Replacements in an antibody Fv against a plant phenylalanine--tRNA ligase

Target sequence, from a phenylalanine--tRNA ligase of Mesangiospermae: MLGFLVCMFGLQSLSLQFPQCYKDMSFWISDSFTENNLCEVVRGIAGDLAEEVRLIDNFTDKKGMTSHCYRIAYRSMERSLTNNEINQLQESVRETVQTKLNVVLR

Starting Fv sequence: VH: QVQLVQSGAEVKKPGASVKVSCKASGYTFTDYSIHWVRQAPGQGLEWMGYILPFAGAASYHQNFKDRVTMTRDTSISTAYMELSRLRSDDTAVYYCARYEIIDGVPSGFDIWGQGTTVTVSS VL: DIVMSQSPSSLSASVGDRVTITCKSSQSLYDSLDNKNKLAWYQQKPGKSPKLLIYWASTLESGVPDRFSGSGSGTDFTLTISSLQPEDFATYYCQQYYKGYTFGQGTKLEIK

Backbone model:
């Protein structure tokens, strides 16, 4: 899976490497949307648990509406994350992106 | 038995701070976010914010963002809410609540603490 | 914030009555990604914490009697108690969790 690296957070663990978990998030962007602000939201919520954000798809429809899809890579340096932990984390990111970045999830 | 047990009632003077604890038992503490909701006497429910116990990140309603801090200690499965610069209209019962997500889809607050009464008076 | 408006603010009813409480949101609560309306109903008795009754607008929480039901979609939602029991006299709140977390002002259900 290739995409455009938008941001890379923190350093990976050198001794014990637990599996990465990917979560995708698609939304229609607004005039006020910036990828820097997206990275600030992801970092503020996930901290060291988010390793990177990649833009994996974009398109503009016939009406001029632009959609972006981002992939967030989650991993703990200390243990494997549970599905519940990842779901809570991703839901917090989705909620915050909608309220702070004025986007519409798709 | 899944439960959230909160710290006891507090009486405070205006200008002080209060820190309410919420201890989880019967489930994996880091699997669920903990939200804080307050209720002034005779009034409805007012959402204040939440904390993600494994990440430690918190998110606050705009009305509280400059006075509230939400934290946790995962070693004792406990969440905390601290409200500073208290005023008389902060008199309320403060609840912690677990936010349930079923198969990636949020389903509301399924478990609530018993509530902590905070009284702010001169 | 999405505003949640409940109707009525209070009502009186007798044991055995069918009771209907309405909740309106200022924006649609339908999440097309999850195919769910992000709306919950809570019961609160005096001196007690709220208790989840219904989530996703119409799904009954485990352990809640089946006389409780929820319906509606988008902006208009209804909680129905089909045959009121003595233990159902309480205050009822709707709550949205689609964008933010906002409660209705509550509906107090009293014995007639």
């Amino acid at each position: 899976m290739l995409g455009f690296l938008v941001c890379m957070f923190g350093l990976q663990s050198l001794s014990l490497q637990f599996p990465q978990c990917y979560k995708d998030m698609s939304f229609w962007i607004s005039d006020s949307f910036t990828e820097n602000n997206l990275c600030e939201v992801v970092r503020g919520i996930a901290g060291d648990l988010a390793e990177e954000v990649r833009l994996i798809d974009n398109f503009t429809d016939k009406k001029g509406m632009t959609s972006h899809c981002y992939r967030i890579a989650y991993r703990s340096m200390e243990r494997s994350l549970t599905n519940n932990e990842i779901n809570q984390l991703q839901e917090s990111v989705r909620e915050t992106v909608q309220t702070k970045l004025n986007v519409v999830l798709r | 038995q899944v439960q959230l047990v909160q710290s006891g009632a507090e009486v405070k003077k205006p200008g002080a701070s209060v820190k309410v604890s919420c201890k989880a038992s019967g489930y994996t503490f880091t699997d669920y976010s903990i939200h804080w909701v307050r209720q002034a006497p005779g009034q409805g429910l007012e959402w204040m914010g939440y904390i993600l116990p494994f990440a430690g990140a918190a998110s606050y309603h705009q009305n509280f963002k400059d006075r509230v801090t939400m934290t946790r200690d995962t070693s004792i499965s406990t969440a905390y809410m601290e409200l500073s610069r208290l005023r008389s209209d902060d008199t309320a019962v403060y609840y912690c609540a677990r936010y349930e997500i079923i198969d990636g889809v949020p389903s509301g607050f399924d478990i609530w603490g018993q509530g902590t009464t905070v009284t702010v008076s001169s | 914030d999405i505003v949640m408006s409940q109707s009525p603010s209070s009502l009186s009813a007798s044991v055995g009555d069918r009771v209907t409480i309405t909740c309106k949101s200022s924006q649609s609560l339908y999440d097309s990604l999850d195919n769910k309306n992000k709306l919950a109903w809570y019961q609160q008795k005096p001196g007690k914490s709220p208790k989840l009754l219904i989530y996703w607008a119409s799904t009954l929480e485990s352990g809640v009697p089946d006389r409780f039901s929820g319906s509606g979609s988008g902006t208009d939602f209804t909680l129905t108690i089909s045959s009121l029991q003595p233990e159902d006299f309480a205050t009822y709140y709707c709550q949205q969790y689609y964008k933010g977390y906002t409660f209705g002002q509550g509906t107090k259900l009293e014995i007639k």

The site centres on a target helix running from N84 to T99, flanked by I45, L49 and the terminal L105 and R106. Binder residues carry HC for the heavy chain or LC for the light chain, and unprefixed residues belong to the target. Numbering is sequential along each chain. All structures here are models, and the effects on binding are estimates that no experiment has tested.

Trial 1 applies LC L33Q to the starting design, whose CDR-L1 leucine rests against target L105 and R106. With the start as the baseline, the replacement greatly raises predicted affinity. The glutamine only grazes D24, R94 and R106, while LC Y98 gains a backbone hydrogen bond to Q98. A polar side chain may suit these charged neighbours better, though such light contacts hardly explain the size of the gain. This variant becomes the running best.

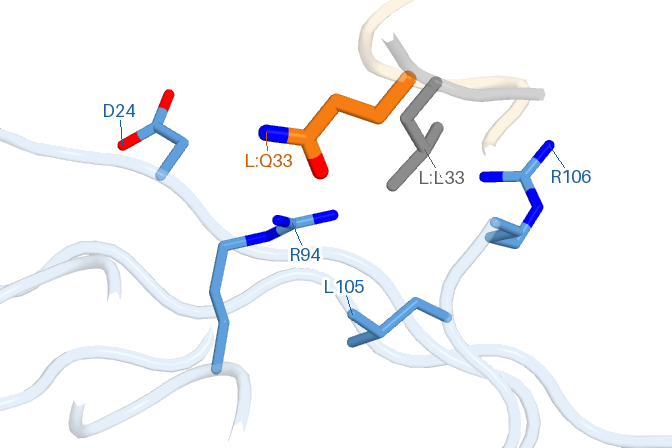
LC L33Q, with the old side chain in gray, the new one in orange, and target D24, R94, L105 and R106 in blue. Dashes in these pictures mark polar contacts in a single prediction; some don't hold up in repeat predictions, and the text doesn't count them.

Trial 2 is HC D103T, at a CDR-H3 aspartate with no stable target contact. For this variant, the computed strength of binding shrinks. The threonine makes no stable contact either. Elsewhere, LC Q33 gains hydrogen bonds to R94 and the D24 backbone, and HC D31 no longer lies near the like-charged E85. These shifts look favorable, so the contacts do not explain the loss. The aspartate stays.

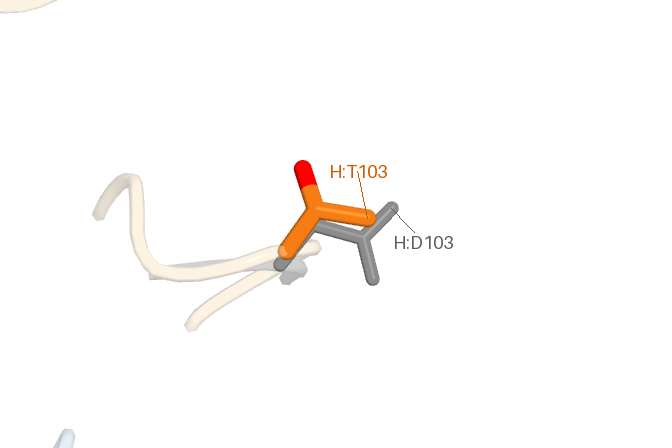
HC D103T, with no target residue near enough to be drawn.

Trial 3 is LC Y101V, where the CDR-L3 tyrosine lies against target E95. The modelled binding outlook is negative. Valine loses that contact, and a hydrogen bond gained between LC Q33 and R94 does not compensate. The short, branched side chain probably cannot reach the helix, and the tyrosine is kept.

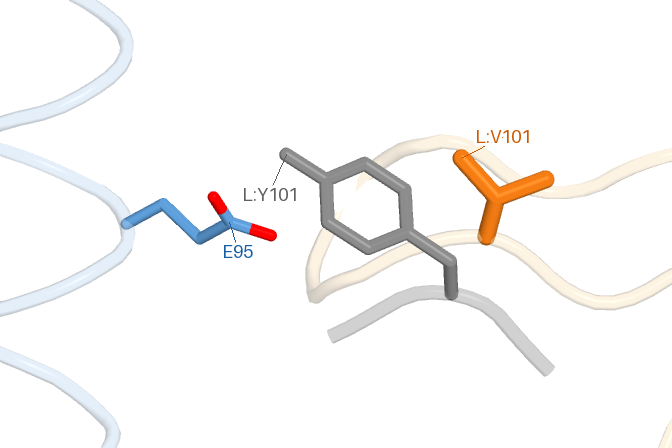
LC Y101V beside target E95.

Trial 4 is HC T30G, at a CDR-H1 threonine that only brushes target E85. Against the running best, the predicted binding advantage goes to the variant. The glycine backbone hydrogen-bonds to Q88, HC F54 settles against Q88, and HC D31 is no longer close to E85, although HC L52 loses its packing on S92. Glycine may let the loop adjust, easing charge repulsion while improving the fit around Q88. HC T30G is carried forward.

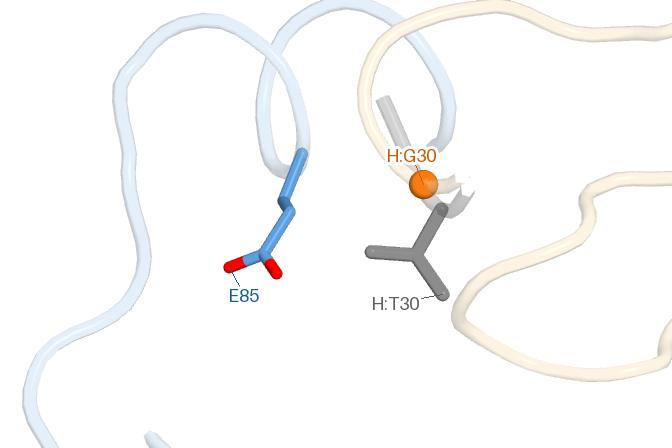
HC T30G beside target E85.

Trial 5 is HC F54D. The CDR-H2 phenylalanine nestles among target L49, E85, Q88 and L89. When introduced into this binder, the replacement is predicted to impair binding severely. The variant has no reliable modelled pose, so its contacts cannot be read. The likely trouble is that aspartate removes a large nonpolar surface from two leucines and brings a negative charge toward E85. The running best stands.

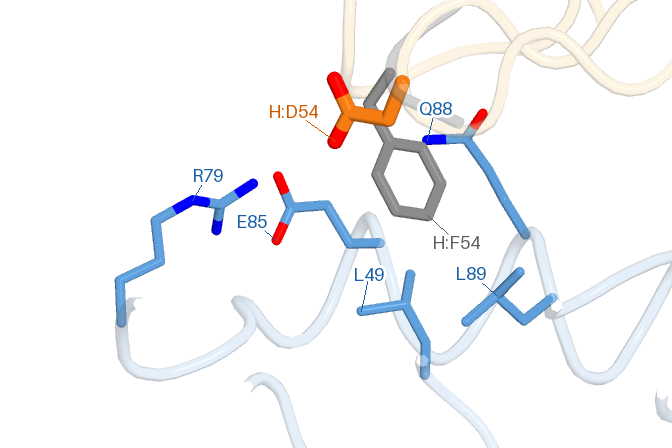
HC F54D laid onto the earlier design's pose, with target L49, R79, E85, Q88 and L89.

Trial 6 is HC E100R + LC Q33E. The HC glutamate has no lasting target contact, and the LC glutamine hydrogen-bonds to R94. With the running best as the baseline, the pair keeps predicted affinity about level. The arginine finds no steady partner, LC E33 only skims R94 and R106, and LC S32 gains a hydrogen bond to the R106 backbone. One bond may simply offset the other. Neither replacement is retained.

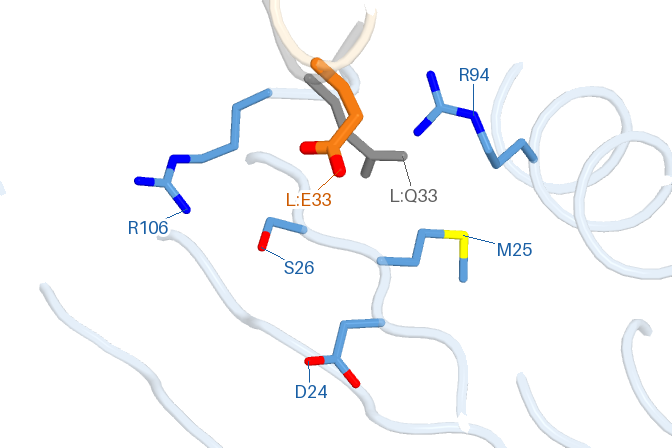
LC Q33E with target D24, M25, S26, R94 and R106.

Trial 7 is HC Y50H + HC F54M, both in CDR-H2. The tyrosine lies against S92 and hydrogen-bonds to S92 and E95, while the phenylalanine covers L49, E85, Q88 and L89. For this variant, the expected strength of binding shrinks sharply. Histidine scarcely reaches S92, and methionine keeps the other contacts but loses Q88. HC G30 also loses its bond to Q88, despite new contacts from HC D31, HC S33 and HC L52. The original rings probably fill this surface better, though the two effects cannot be separated. Both rings stay.

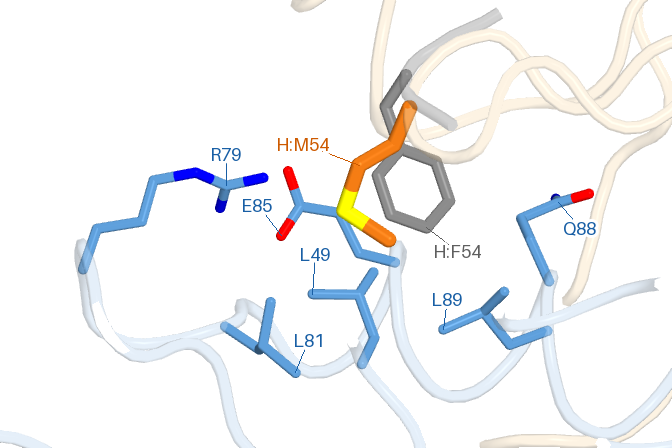
HC F54M with target L49, R79, L81, E85, Q88 and L89.

Trial 8 is HC L52N, at a CDR-H2 leucine that sits against target Q88 and L89. The computed binding outlook is strongly negative. Asparagine hydrogen-bonds to S92 and the Q88 backbone, but HC Y50 gives up S92 and packs against E95, and HC F54 loses Q88. The new polar bonds, including two gained elsewhere, seem a poor exchange for the nonpolar packing that organizes this loop. The leucine remains.

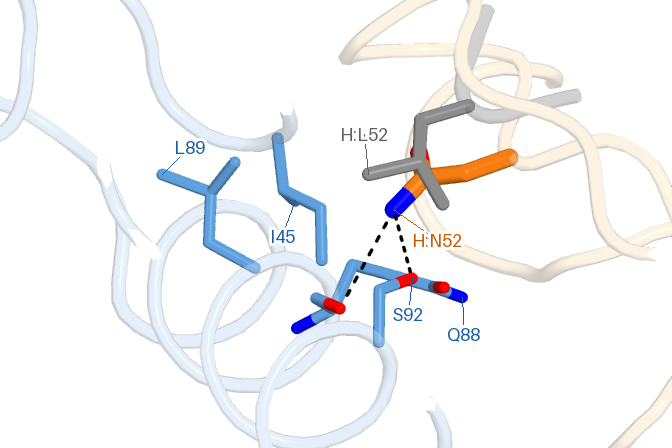
HC L52N with target I45, Q88, L89 and S92.

Trial 9 is HC A57V + LC K99E. The CDR-H2 alanine touches I45, and the CDR-L3 lysine lies along Q98 and T99. Introduced together, the replacements impair modelled binding. Valine still touches I45, while glutamate keeps Q98 but loses T99, even as nearby LC residues gain hydrogen bonds to the target backbone. A negative charge may be unwelcome beside this glutamate-rich helix, but the valine could also contribute. The pair is dropped.

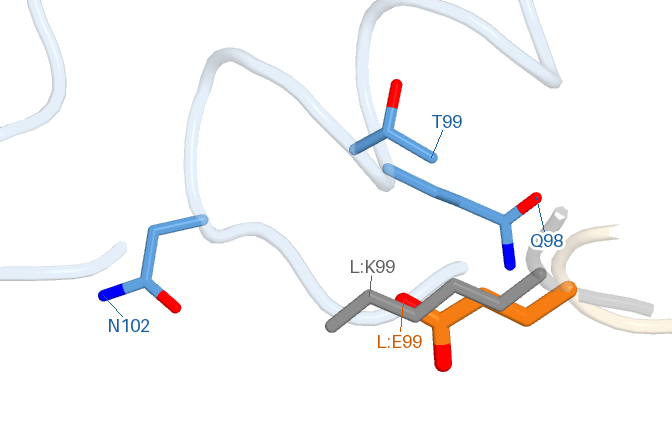
LC K99E with target Q98, T99 and N102.

Trial 10 is HC Y32H + HC A57Y. The CDR-H1 tyrosine grazes Q88, and the alanine touches I45. In predicted binding against the running best, the variant has the advantage. Histidine likewise only grazes Q88, while the new tyrosine spreads over G44 and I45. HC Y50 loses its bond to E95, and HC L52 its contact with L89. Broader coverage of the G44 and I45 patch is a plausible cause, but neither replacement is tested alone. Both enter the running best.

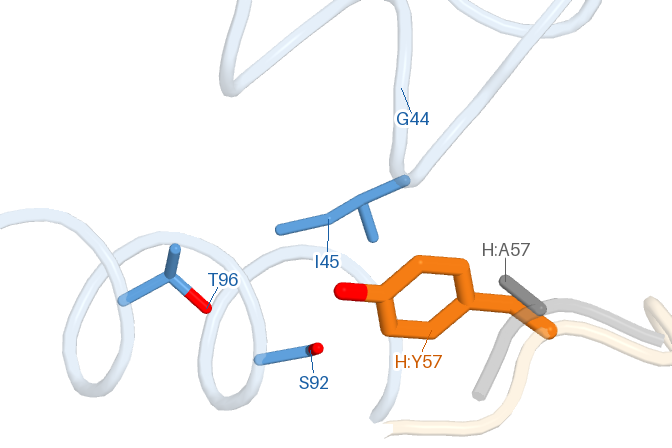
HC A57Y with target G44, I45, S92 and T96.

Trial 11 is HC Y50D + LC G100K. The tyrosine packs against and hydrogen-bonds to S92, and the CDR-L3 glycine lightly touches E95 and T99. Relative to the running best, the pair greatly lowers predicted affinity. Aspartate makes no stable contact, while lysine rests on T99 and HC L52 regains L89. Losing the hold on S92 is the likelier cause, in line with trials 7 and 8, though the lysine may share the blame. Neither is kept.

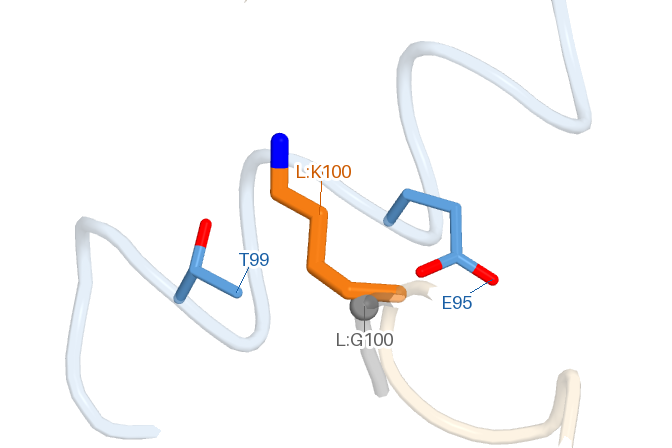
LC G100K with target E95 and T99.

Trial 12 is HC S33Y, at a CDR-H1 serine whose backbone hydrogen-bonds to Q88. For this variant, the modelled strength of binding shrinks. Tyrosine keeps that bond, adds others to Q88 and S92, and presses against Q88 and E91. The richer contacts do not account for the result, although fitting a bulky ring into the centre of the interface may carry a cost. The serine stays.

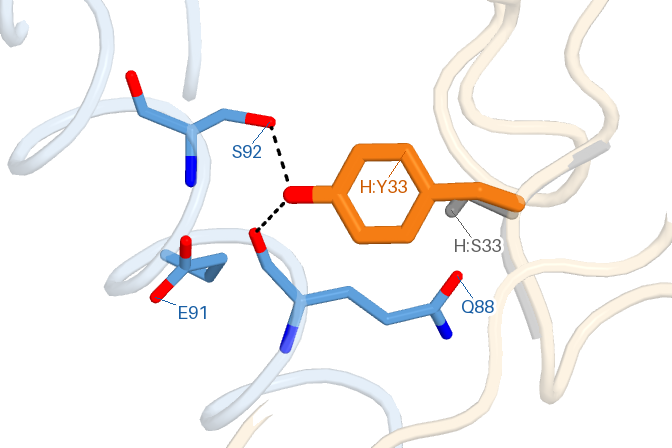
HC S33Y with target Q88, E91 and S92.

Trial 13 is HC Y99N + LC S32W. The CDR-H3 tyrosine just reaches E91, and the CDR-L1 serine hydrogen-bonds to the R106 backbone. The predicted binding outlook is about neutral. Asparagine has no steady target contact, and tryptophan leans on R106. The HC contact is probably marginal, and the LC change may trade a hydrogen bond for comparable packing. The running best is unchanged.

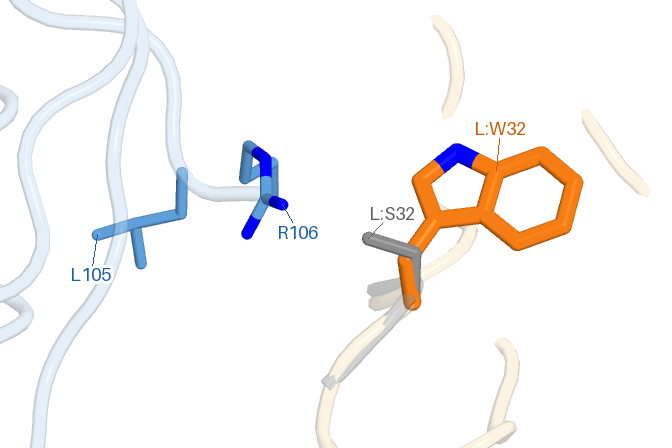
LC S32W with target L105 and R106.

Trial 14 is HC G30T + HC H32Y, restoring two starting residues. The glycine backbone bonds to Q88, which the histidine brushes. Here the computed binding advantage goes to the running best. Threonine and tyrosine make those same contacts, but HC D31 again approaches E85 and HC F54 loses Q88, while HC L52 gains L89 and S92. This largely mirrors trial 4 and suggests that glycine helps through its neighbours more than through its own hydrogen bond, although HC position 32 may also matter. The pair is set aside.

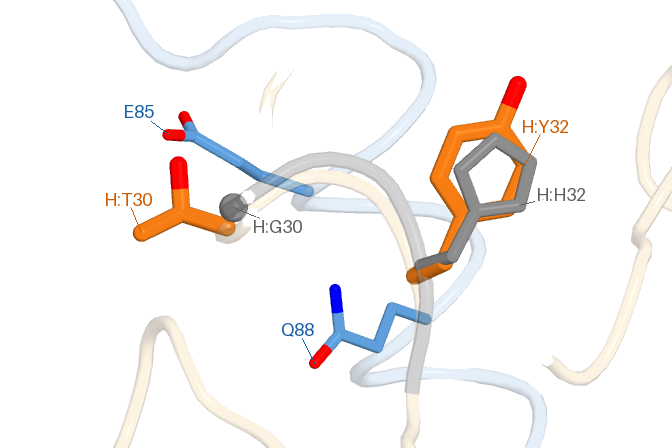
HC G30T + HC H32Y with target E85 and Q88.

Trial 15 is LC K38A + LC Y101K. The CDR-L1 lysine sits near the like-charged R94, and the tyrosine lies against E95. When introduced into this binder, the pair has essentially no effect on predicted binding. Alanine has no stable contact, and the new lysine forms a salt bridge with E95. Unlike the valine of trial 3, lysine reaches E95, and this, perhaps with less repulsion at R94, may make up for the lost ring. Neither replacement is adopted.

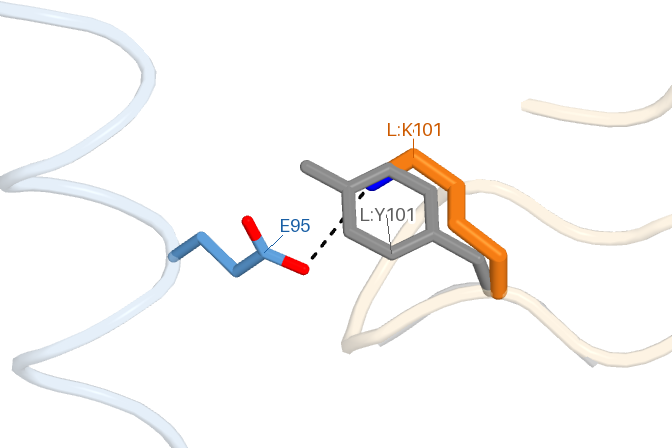
LC Y101K beside target E95.

The overall best is the trial 10 variant, HC T30G + HC Y32H + HC A57Y + LC L33Q. Its predicted binding ranks far above the start, and its interface is modelled with confidence.

Its sequence: VH: QVQLVQSGAEVKKPGASVKVSCKASGYTFGDHSIHWVRQAPGQGLEWMGYILPFAGYASYHQNFKDRVTMTRDTSISTAYMELSRLRSDDTAVYYCARYEIIDGVPSGFDIWGQGTTVTVSS VL: DIVMSQSPSSLSASVGDRVTITCKSSQSLYDSQDNKNKLAWYQQKPGKSPKLLIYWASTLESGVPDRFSGSGSGTDFTLTISSLQPEDFATYYCQQYYKGYTFGQGTKLEIK

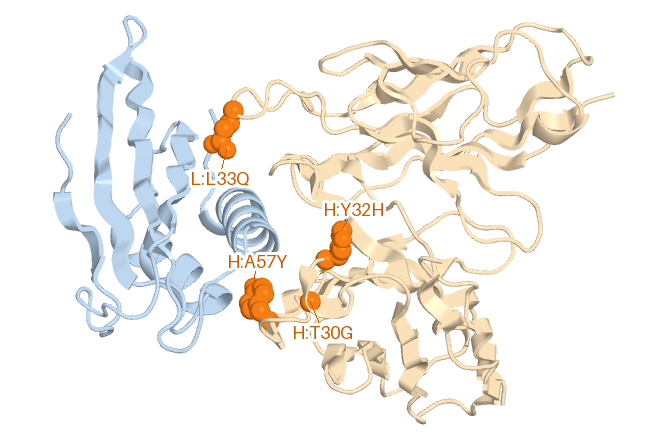
The whole final complex, with the target in pale blue, the binder in pale orange and the side chains that differ from the start as orange spheres.

For this target, the predictions favor an aromatic and nonpolar CDR-H2: HC F54 over L49, E85, Q88 and L89, HC L52 against Q88, and HC Y50 on S92. Tyrosine at HC 57, covering G44 and I45, is favored in combination with HC H32. CDR-H1 holds Q88 through its backbone and does best with small residues, glycine at HC 30 and serine at HC 33. HC I101 and HC P106 also pack against the main helix but are not varied.

On the LC side, the predictions favor a polar residue at position 33 near R94, and a side chain at position 101 long enough to reach E95. They disfavor short polar or acidic residues in the CDR-H2 core, a bulky ring at HC 33 and, less certainly, an acid at LC 99. Extra hydrogen bonds are not expected to help when they cost the packing around Q88, L89 and S92.